# Reviewing antibody Fv designs against a Hymenobacteraceae carrier domain

The target is a carrier domain-containing protein from Hymenobacteraceae.

Target sequence: MHSYTNRLRYDVACLISDLKHIETFQLLRKPQLEQHGLELLDVVDIILEVEKKYGVEITDDLPVFTIHDFAHIIEVQSLRQAS

Starting Fv, numbered sequentially along each chain: VH: QVQLPESGPRLVKPSETLSLTCSVSGESISNSDHLWTWIRQHPGKGLEWIGNINSSGNTNYSPSLKTRLTISIDTSKNQFYLRLNSATAADTAVYYCARGATFDQAEFEEYIAIDVWGQGTTVTVSS VL: DIVMTQSPLSLPVTPGEPASISCRSSQSLLDSYGYTLLDWYLQKPGQSPQLLIYLALMRASGVPDRFSGSGSGTYFTLKISRVEAEDVGVYYCMQGLQYPPTFGQGTKVEIK

Modelled complex:
Amino acid sequence: MHSYTNRLRYDVACLISDLKHIETFQLLRKPQLEQHGLELLDVVDIILEVEKKYGVEITDDLPVFTIHDFAHIIEVQSLRQAS
Amino acid sequence: QVQLPESGPRLVKPSETLSLTCSVSGESISNSDHLWTWIRQHPGKGLEWIGNINSSGNTNYSPSLKTRLTISIDTSKNQFYLRLNSATAADTAVYYCARGATFDQAEFEEYIAIDVWGQGTTVTVSS
Amino acid sequence: DIVMTQSPLSLPVTPGEPASISCRSSQSLLDSYGYTLLDWYLQKPGQSPQLLIYLALMRASGVPDRFSGSGSGTYFTLKISRVEAEDVGVYYCMQGLQYPPTFGQGTKVEIK
């Protein structure tokens, strides 16, 4: 079951791709956001869009260095919402 | 726009060396963590992976061809090369160069995709 | 080597109708990070192969949304929701998990 977590990673990659005009393929190969020339303000833009799309809260104490970090936050908060 | 034209002799005599060049345009071969790949297609058959090389010169070869096969790279010319020694009629095929992508810093070099293909060149091995 | 087996090998289609191609691998294509290293390629008549689907599920750039991939583990499916005349050609699955990467035998899709 690769299944829900990987779909979240793919969806986040697509979201960032649309927002920052980076090929989804490149984001999946290089999940560290800084490898794509994204700076702090770019990451803030991504945080806001993820919060909007998924209804999650990304507080400043949460790590957001990678696509996997975003997918993890979404997964954890989706479990809370389902309970 | 990345392009990968293949070039080289189209007729090779048996026992001679099959040699092909892939000229990469639209991207620097030295600035990439791509897998620069050779693939062939025998007449009326499917696709066969031959081998690859990365920008550092590290190679992987098909086990069935390994003893006859050399893949090399010249970053100053933005080219990579195929040499297949001791050619036989069984080496008659369309040869493609291609760009493979892998995960950055992955434990193993896996192919995520082969996202750019050359147009192919037919090589015939015949007397 | 991982053996990739496609079915069917020949698929006559009527434009406007759905089509489905399956691919089986001799072992799981799931890597240690949870990614499935399965691609689909289309080789149109007289052309080089082109990437359609990567990581089992992801459409390549410029690929119409009538193409979709599904499956995990050892069984994979490519679906075309409504076949168009331009979709004719030979479809190949490929595993990228282990060296040597290996292709299925191909499925020839043609208008009947």

All structures and binding outcomes here are computed predictions, with no affinity measurements behind them.

## Design 1: VH A113P, VL M58T

Note on VH A113P with VL M58T: predicted binding goes down. In the parent, the best design so far, VH A113 in CDR-H3 rests against target F25, and VL M58 in CDR-L2 covers target Y10 and L28. The variant cannot be placed reliably. Proline may strain the loop, or threonine may be too short to replace methionine. Neither swap is kept.

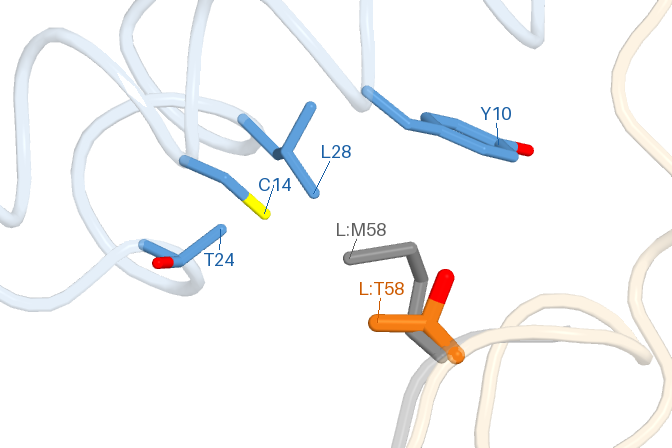
VL M58T is overlaid on the parent's pose near target Y10, T24 and L28, with the old side chain gray, the new one orange and target residues blue. Throughout, dashed lines are the polar contacts of just the one model drawn; the discussion ignores those that don't recur across predictions.

## Design 2: VL G34A

With VL G34A, this binder is predicted to grip the target about the same. This CDR-L1 position keeps its backbone hydrogen bond to target N6, and VL L55 gains contact with target L28. A methyl group seems to fit without benefit, so the parent stands.

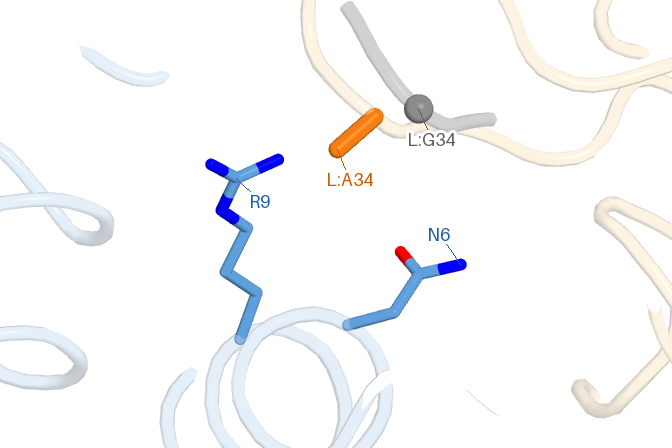
VL G34A is shown with target N6 and R9.

## Design 3: VL Y54H

If the binder undergoes VL Y54H, its complex is expected to form less readily. Framework residue VL Y54 lies against target F25, and the histidine variant has no dependable pose. A smaller, more polar ring probably covers that hydrophobic surface less well. Tyrosine stays.

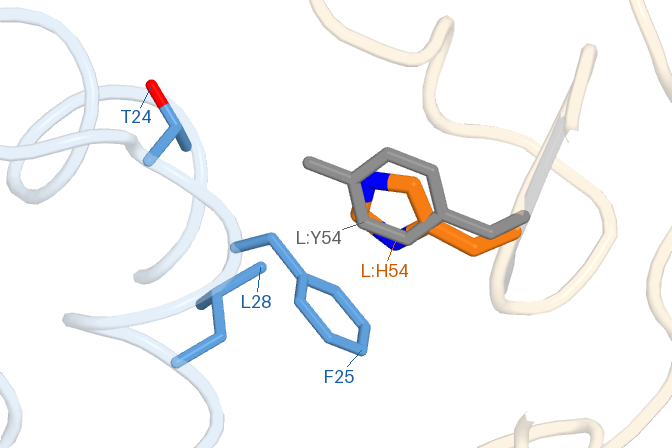
VL Y54H is shown with target T24, F25 and L28.

## Design 4: VH A101L, VL Y35F

The predicted affinity conferred by VH A101L and VL Y35F trails the parent's. VH A101 in CDR-H3 touches target F25, while VL Y35 in CDR-L1 lies against target R9 and Y10 and hydrogen-bonds to target H68. The variant's placement is uncertain. Added bulk or the missing hydroxyl could be responsible, and both swaps are dropped.

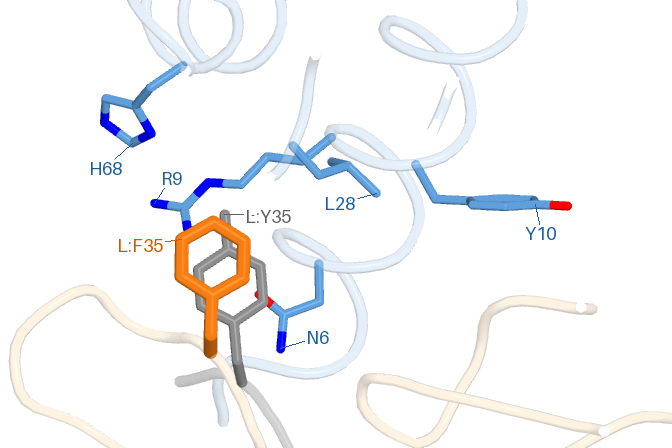
VL Y35F is shown with target N6, R9, Y10 and H68.

## Design 5: VH D115K, VL Y35G

Introducing VH D115K and VL Y35G leaves predicted affinity about unchanged. VH K115 in CDR-H3 keeps the aspartate's contact with target F25 and adds a salt bridge to target E23. VL G35 loses the bond to target H68 and only grazes target N6 and Y10. Elsewhere, VH F103 and VL Y54 gain contacts with target F25, while VH D104 releases target K30 and Q35. Gains may offset losses, and the parent remains.

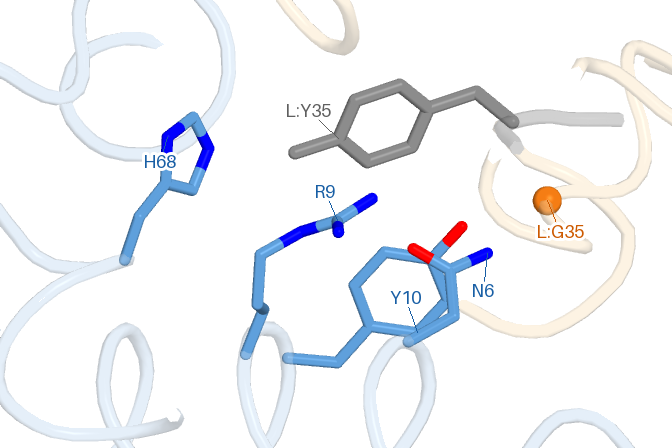
VL Y35G is shown with target N6, R9, Y10 and H68.

## Design 6: VH D33N

Note on VH D33N: modelled binding goes down. VH D33 in CDR-H1 forms salt bridges with R29 and K30, where a target helix gives way to a loop. The asparagine variant finds no reliable pose. Since it keeps the size but removes the charge, lost electrostatic pairing is the likely cause. Aspartate stays.

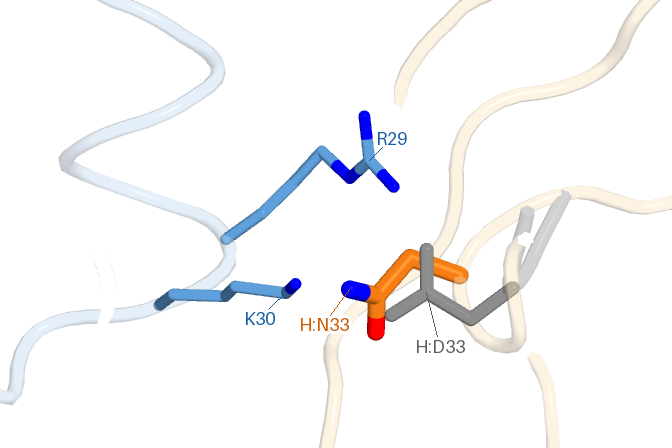
VH D33N is shown with target R29 and K30.

## Design 7: VH E110L, VH D115F

With VH E110L and VH D115F, both in CDR-H3, the predicted grip is about the same. VH position 110 makes no lasting target contact either way. VH F115 meets target F25 as aspartate did, while VH D104 loses its hydrogen bonds to target R29 and Q35. The extra hydrophobic surface brings no apparent net gain and is not kept.

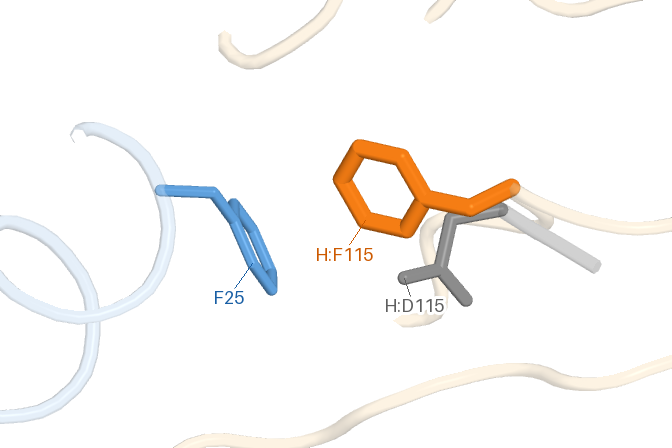
VH D115F is shown with target F25.

## Design 8: VL Y35I, VL T36K

If the binder takes VL Y35I and VL T36K, the complex is predicted to form less readily. No trustworthy pose emerges. Isoleucine cannot reproduce tyrosine's bond to target H68. VL T36 has no persistent target contact, but lysine adds positive charge to a CDR-L1 loop facing target R9. Either could hurt, and both are dropped.

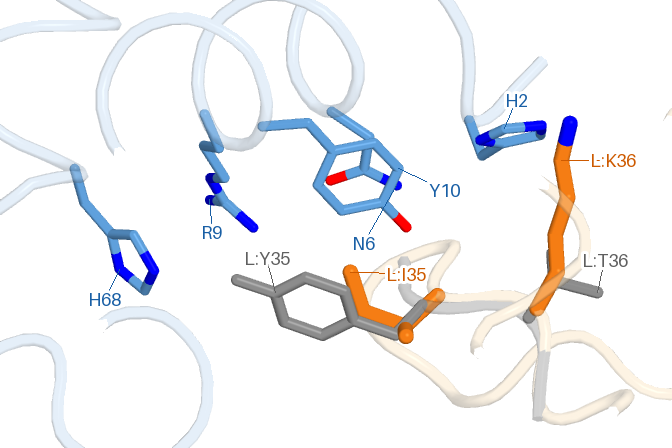
VL Y35I and VL T36K are overlaid on the parent's pose near target H2, N6, R9, Y10 and H68.

## Design 9: VL Y54W

The computed affinity with VL Y54W falls below the parent's. The tyrosine's contact with target F25 gives way to an uncertain pose. With both histidine and tryptophan faring worse, this site probably needs tyrosine's particular size and shape, beyond an aromatic ring alone. The parent stands.

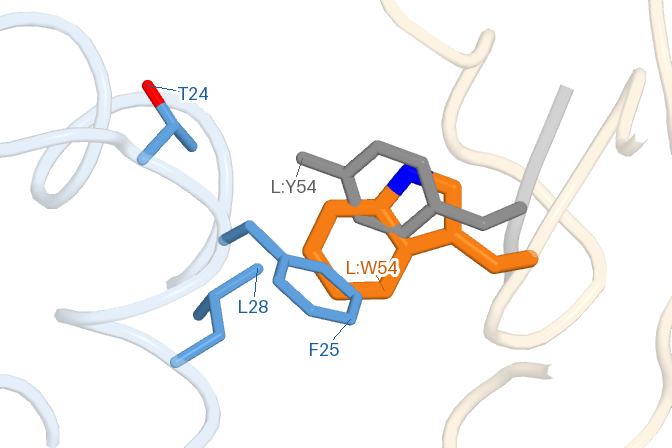
VL Y54W is shown with target T24, F25 and L28.

## Design 10: VH D33E, VL Y35L

Introducing VH D33E and VL Y35L decreases predicted affinity. The variant cannot be docked with confidence. Glutamate keeps the charge that pairs with target R29 and K30 but lengthens its reach, while leucine removes the ring and hydroxyl facing target R9, Y10 and H68. Their effects cannot be separated, and neither is kept.

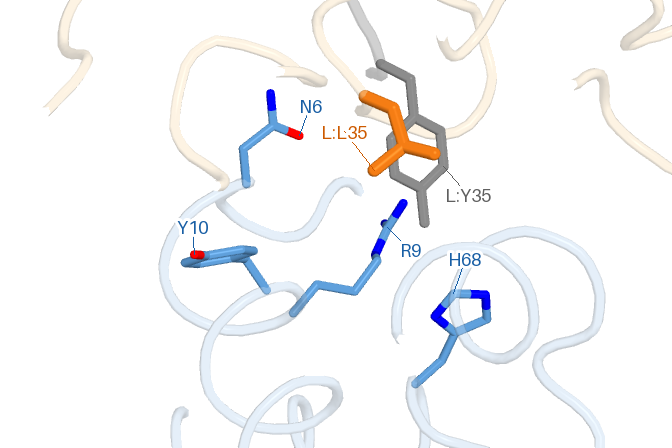
VL Y35L is shown with target N6, R9, Y10 and H68.

## Design 11: VH A101E, VH D115Q

Note on VH A101E with VH D115Q: predicted binding stays roughly put. Both positions still touch target F25, while VL L30 loses target H2. Longer polar side chains appear to fit here, so VH position 101 is not strictly limited to small residues. The parent is unchanged.

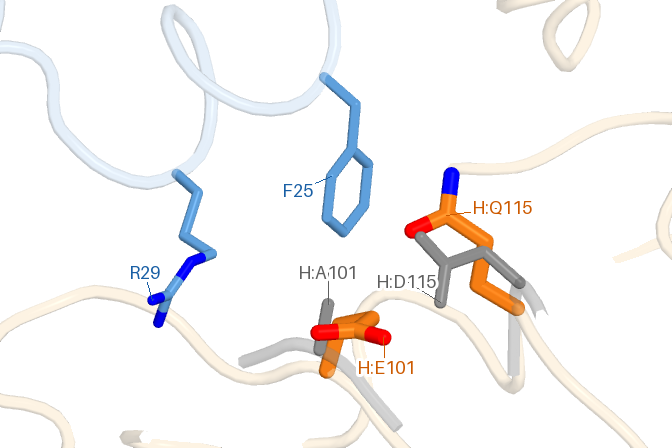
VH A101E and VH D115Q are shown with target F25 and R29.

## Design 12: VH T102I, VL Y33D

With VH T102I and VL Y33D, this binder is predicted to grip the target better. Both positions keep their backbone hydrogen bonds, VH I102 in CDR-H3 to target R29 and VL D33 in CDR-L1 to target R9. VL Y54 gains a hydrogen bond to the backbone of target F25, VL L55 reaches target L28, and VL L30 loses target H2.

Aspartate may complement the positive charge of target R9, though no salt bridge appears, and isoleucine may help settle its loop. Neither can be credited alone. This design becomes the parent.

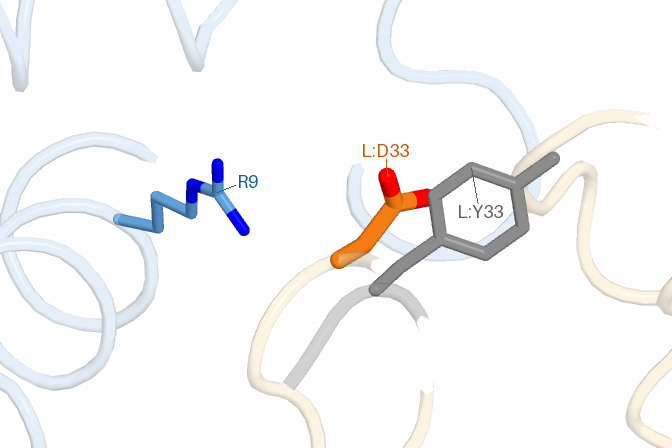
VL Y33D is shown with target R9.

## Design 13: VL Y35F

If the new parent undergoes VL Y35F alone, its complex is expected to form far less readily. Only the hydroxyl is removed, yet no reliable pose remains, which points to the bond with target H68.

Every design with a nonpolar side chain here fares worse, while the glycine design holds level. Leaving a hydrophobic group against this partly polar patch may cost more than vacating it, or VH D115K may have compensated. Tyrosine stays.

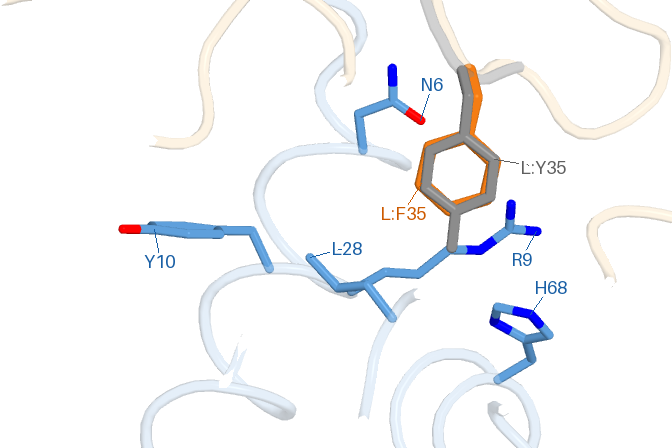
VL Y35F is shown with target N6, R9, Y10 and H68.

## Design 14: VL G34P

The predicted affinity conferred by VL G34P trails the parent's. Glycine's backbone bonds to target N6, and the variant's pose is unresolved. Unlike the tolerated alanine, proline lacks a backbone NH and sharply restricts the loop, either of which could disrupt that bond. It is dropped.

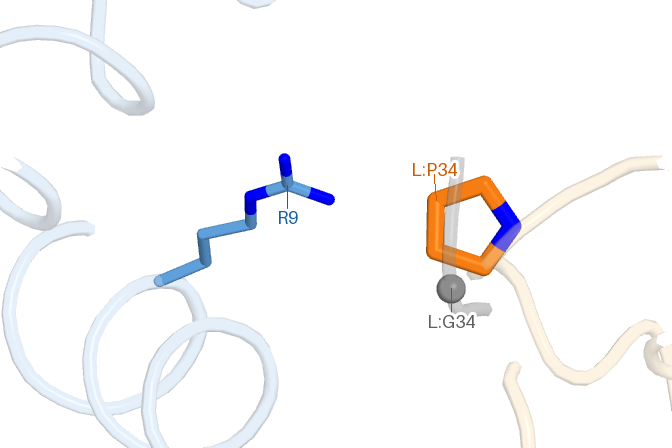
VL G34P is overlaid on the parent's pose near target R9.

## Design 15: VH A101V, VL G34D

Introducing VH A101V and VL G34D lowers modelled affinity. VH V101 keeps target F25 and also reaches target R29. VL D34 retains the backbone bond to target N6 and now touches and hydrogen-bonds to target H2. These added contacts do not explain the decline, and neither swap is carried forward.

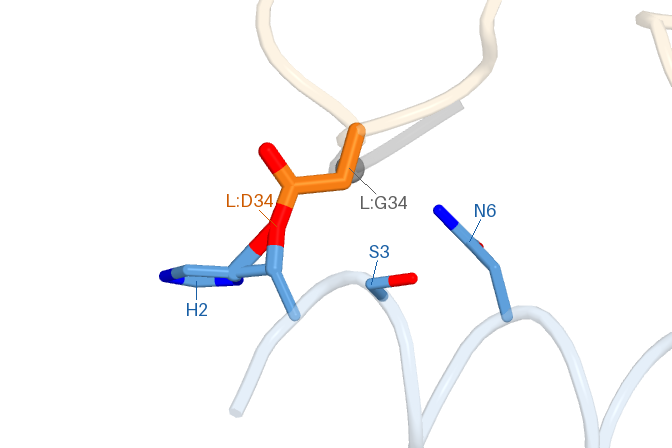
VL G34D is shown with target H2, S3 and N6.

## Design 16: VH D104E

Note on VH D104E: predicted binding goes up sharply. In the parent, this CDR-H3 aspartate makes only a backbone-to-backbone hydrogen bond with target R29. Glutamate keeps it, lies against target K30 and hydrogen-bonds to target Q35, restoring contacts seen in the starting design. Its extra methylene plausibly makes them easier to reach with the same charge.

The light chain also adjusts: VL L30 regains target H2 and VL L57 reaches target N6, while some contacts with target Y10 and the backbone of target F25 disappear. This design becomes the parent.

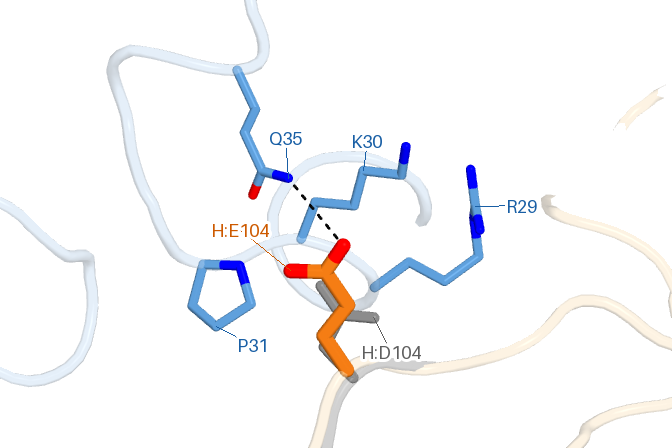
VH D104E is shown with target R29, K30, P31 and Q35.

## Design 17: VH H34Y, VL L57E

With VH H34Y and VL L57E, the predicted grip is worse. VH H34 in CDR-H1 has no consistent target contact, and tyrosine only brushes target Q26 and R29. VL L57 in CDR-L2 spans N6, R7 and Y10 on a target helix, whereas glutamate retains only Y10. Reduced hydrophobic coverage is a plausible, unisolated cause. Both swaps are dropped.

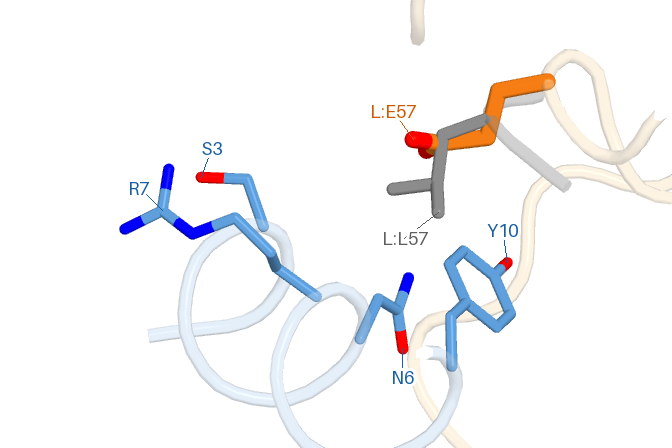
VL L57E is shown with target S3, N6, R7 and Y10.

## The final design

Design 16 is the best overall, carrying VH T102I, VH D104E and VL Y33D. Its interface is confidently modelled, and its predicted binding is far better than the starting design's.

Final sequence: VH: QVQLPESGPRLVKPSETLSLTCSVSGESISNSDHLWTWIRQHPGKGLEWIGNINSSGNTNYSPSLKTRLTISIDTSKNQFYLRLNSATAADTAVYYCARGAIFEQAEFEEYIAIDVWGQGTTVTVSS VL: DIVMTQSPLSLPVTPGEPASISCRSSQSLLDSDGYTLLDWYLQKPGQSPQLLIYLALMRASGVPDRFSGSGSGTYFTLKISRVEAEDVGVYYCMQGLQYPPTFGQGTKVEIK

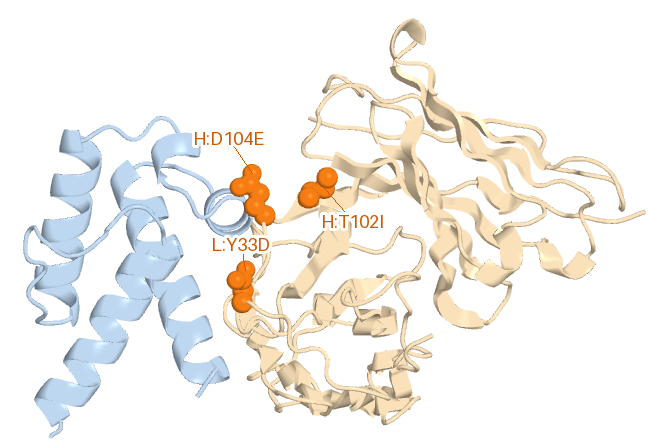
The final complex is shown with the target pale blue, the binder pale orange and the side chains that differ from the start as orange spheres.

## What this target wants

Around target R29, K30 and Q35, the predictions favor acidic side chains: aspartate at VH 33 and glutamate at VH 104, the clearest single gain. Isoleucine at VH 102 and aspartate at VL 33 are favored as a pair, both binding through their backbones.

Across target Y10, F25 and L28, they favor keeping the hydrophobic cover of VH F103, VL Y54, VL L57 and VL M58, though only VL Y54 was varied alone. Facing target N6, R9 and H68, they favor glycine or alanine at VL 34 and tyrosine, with its hydroxyl, at VL 35. VH 115 accepts varied side chains without a net gain.

The predictions argue against neutralizing VH D33, nonpolar replacements for VL Y35, histidine or tryptophan at VL 54, and proline at VL 34.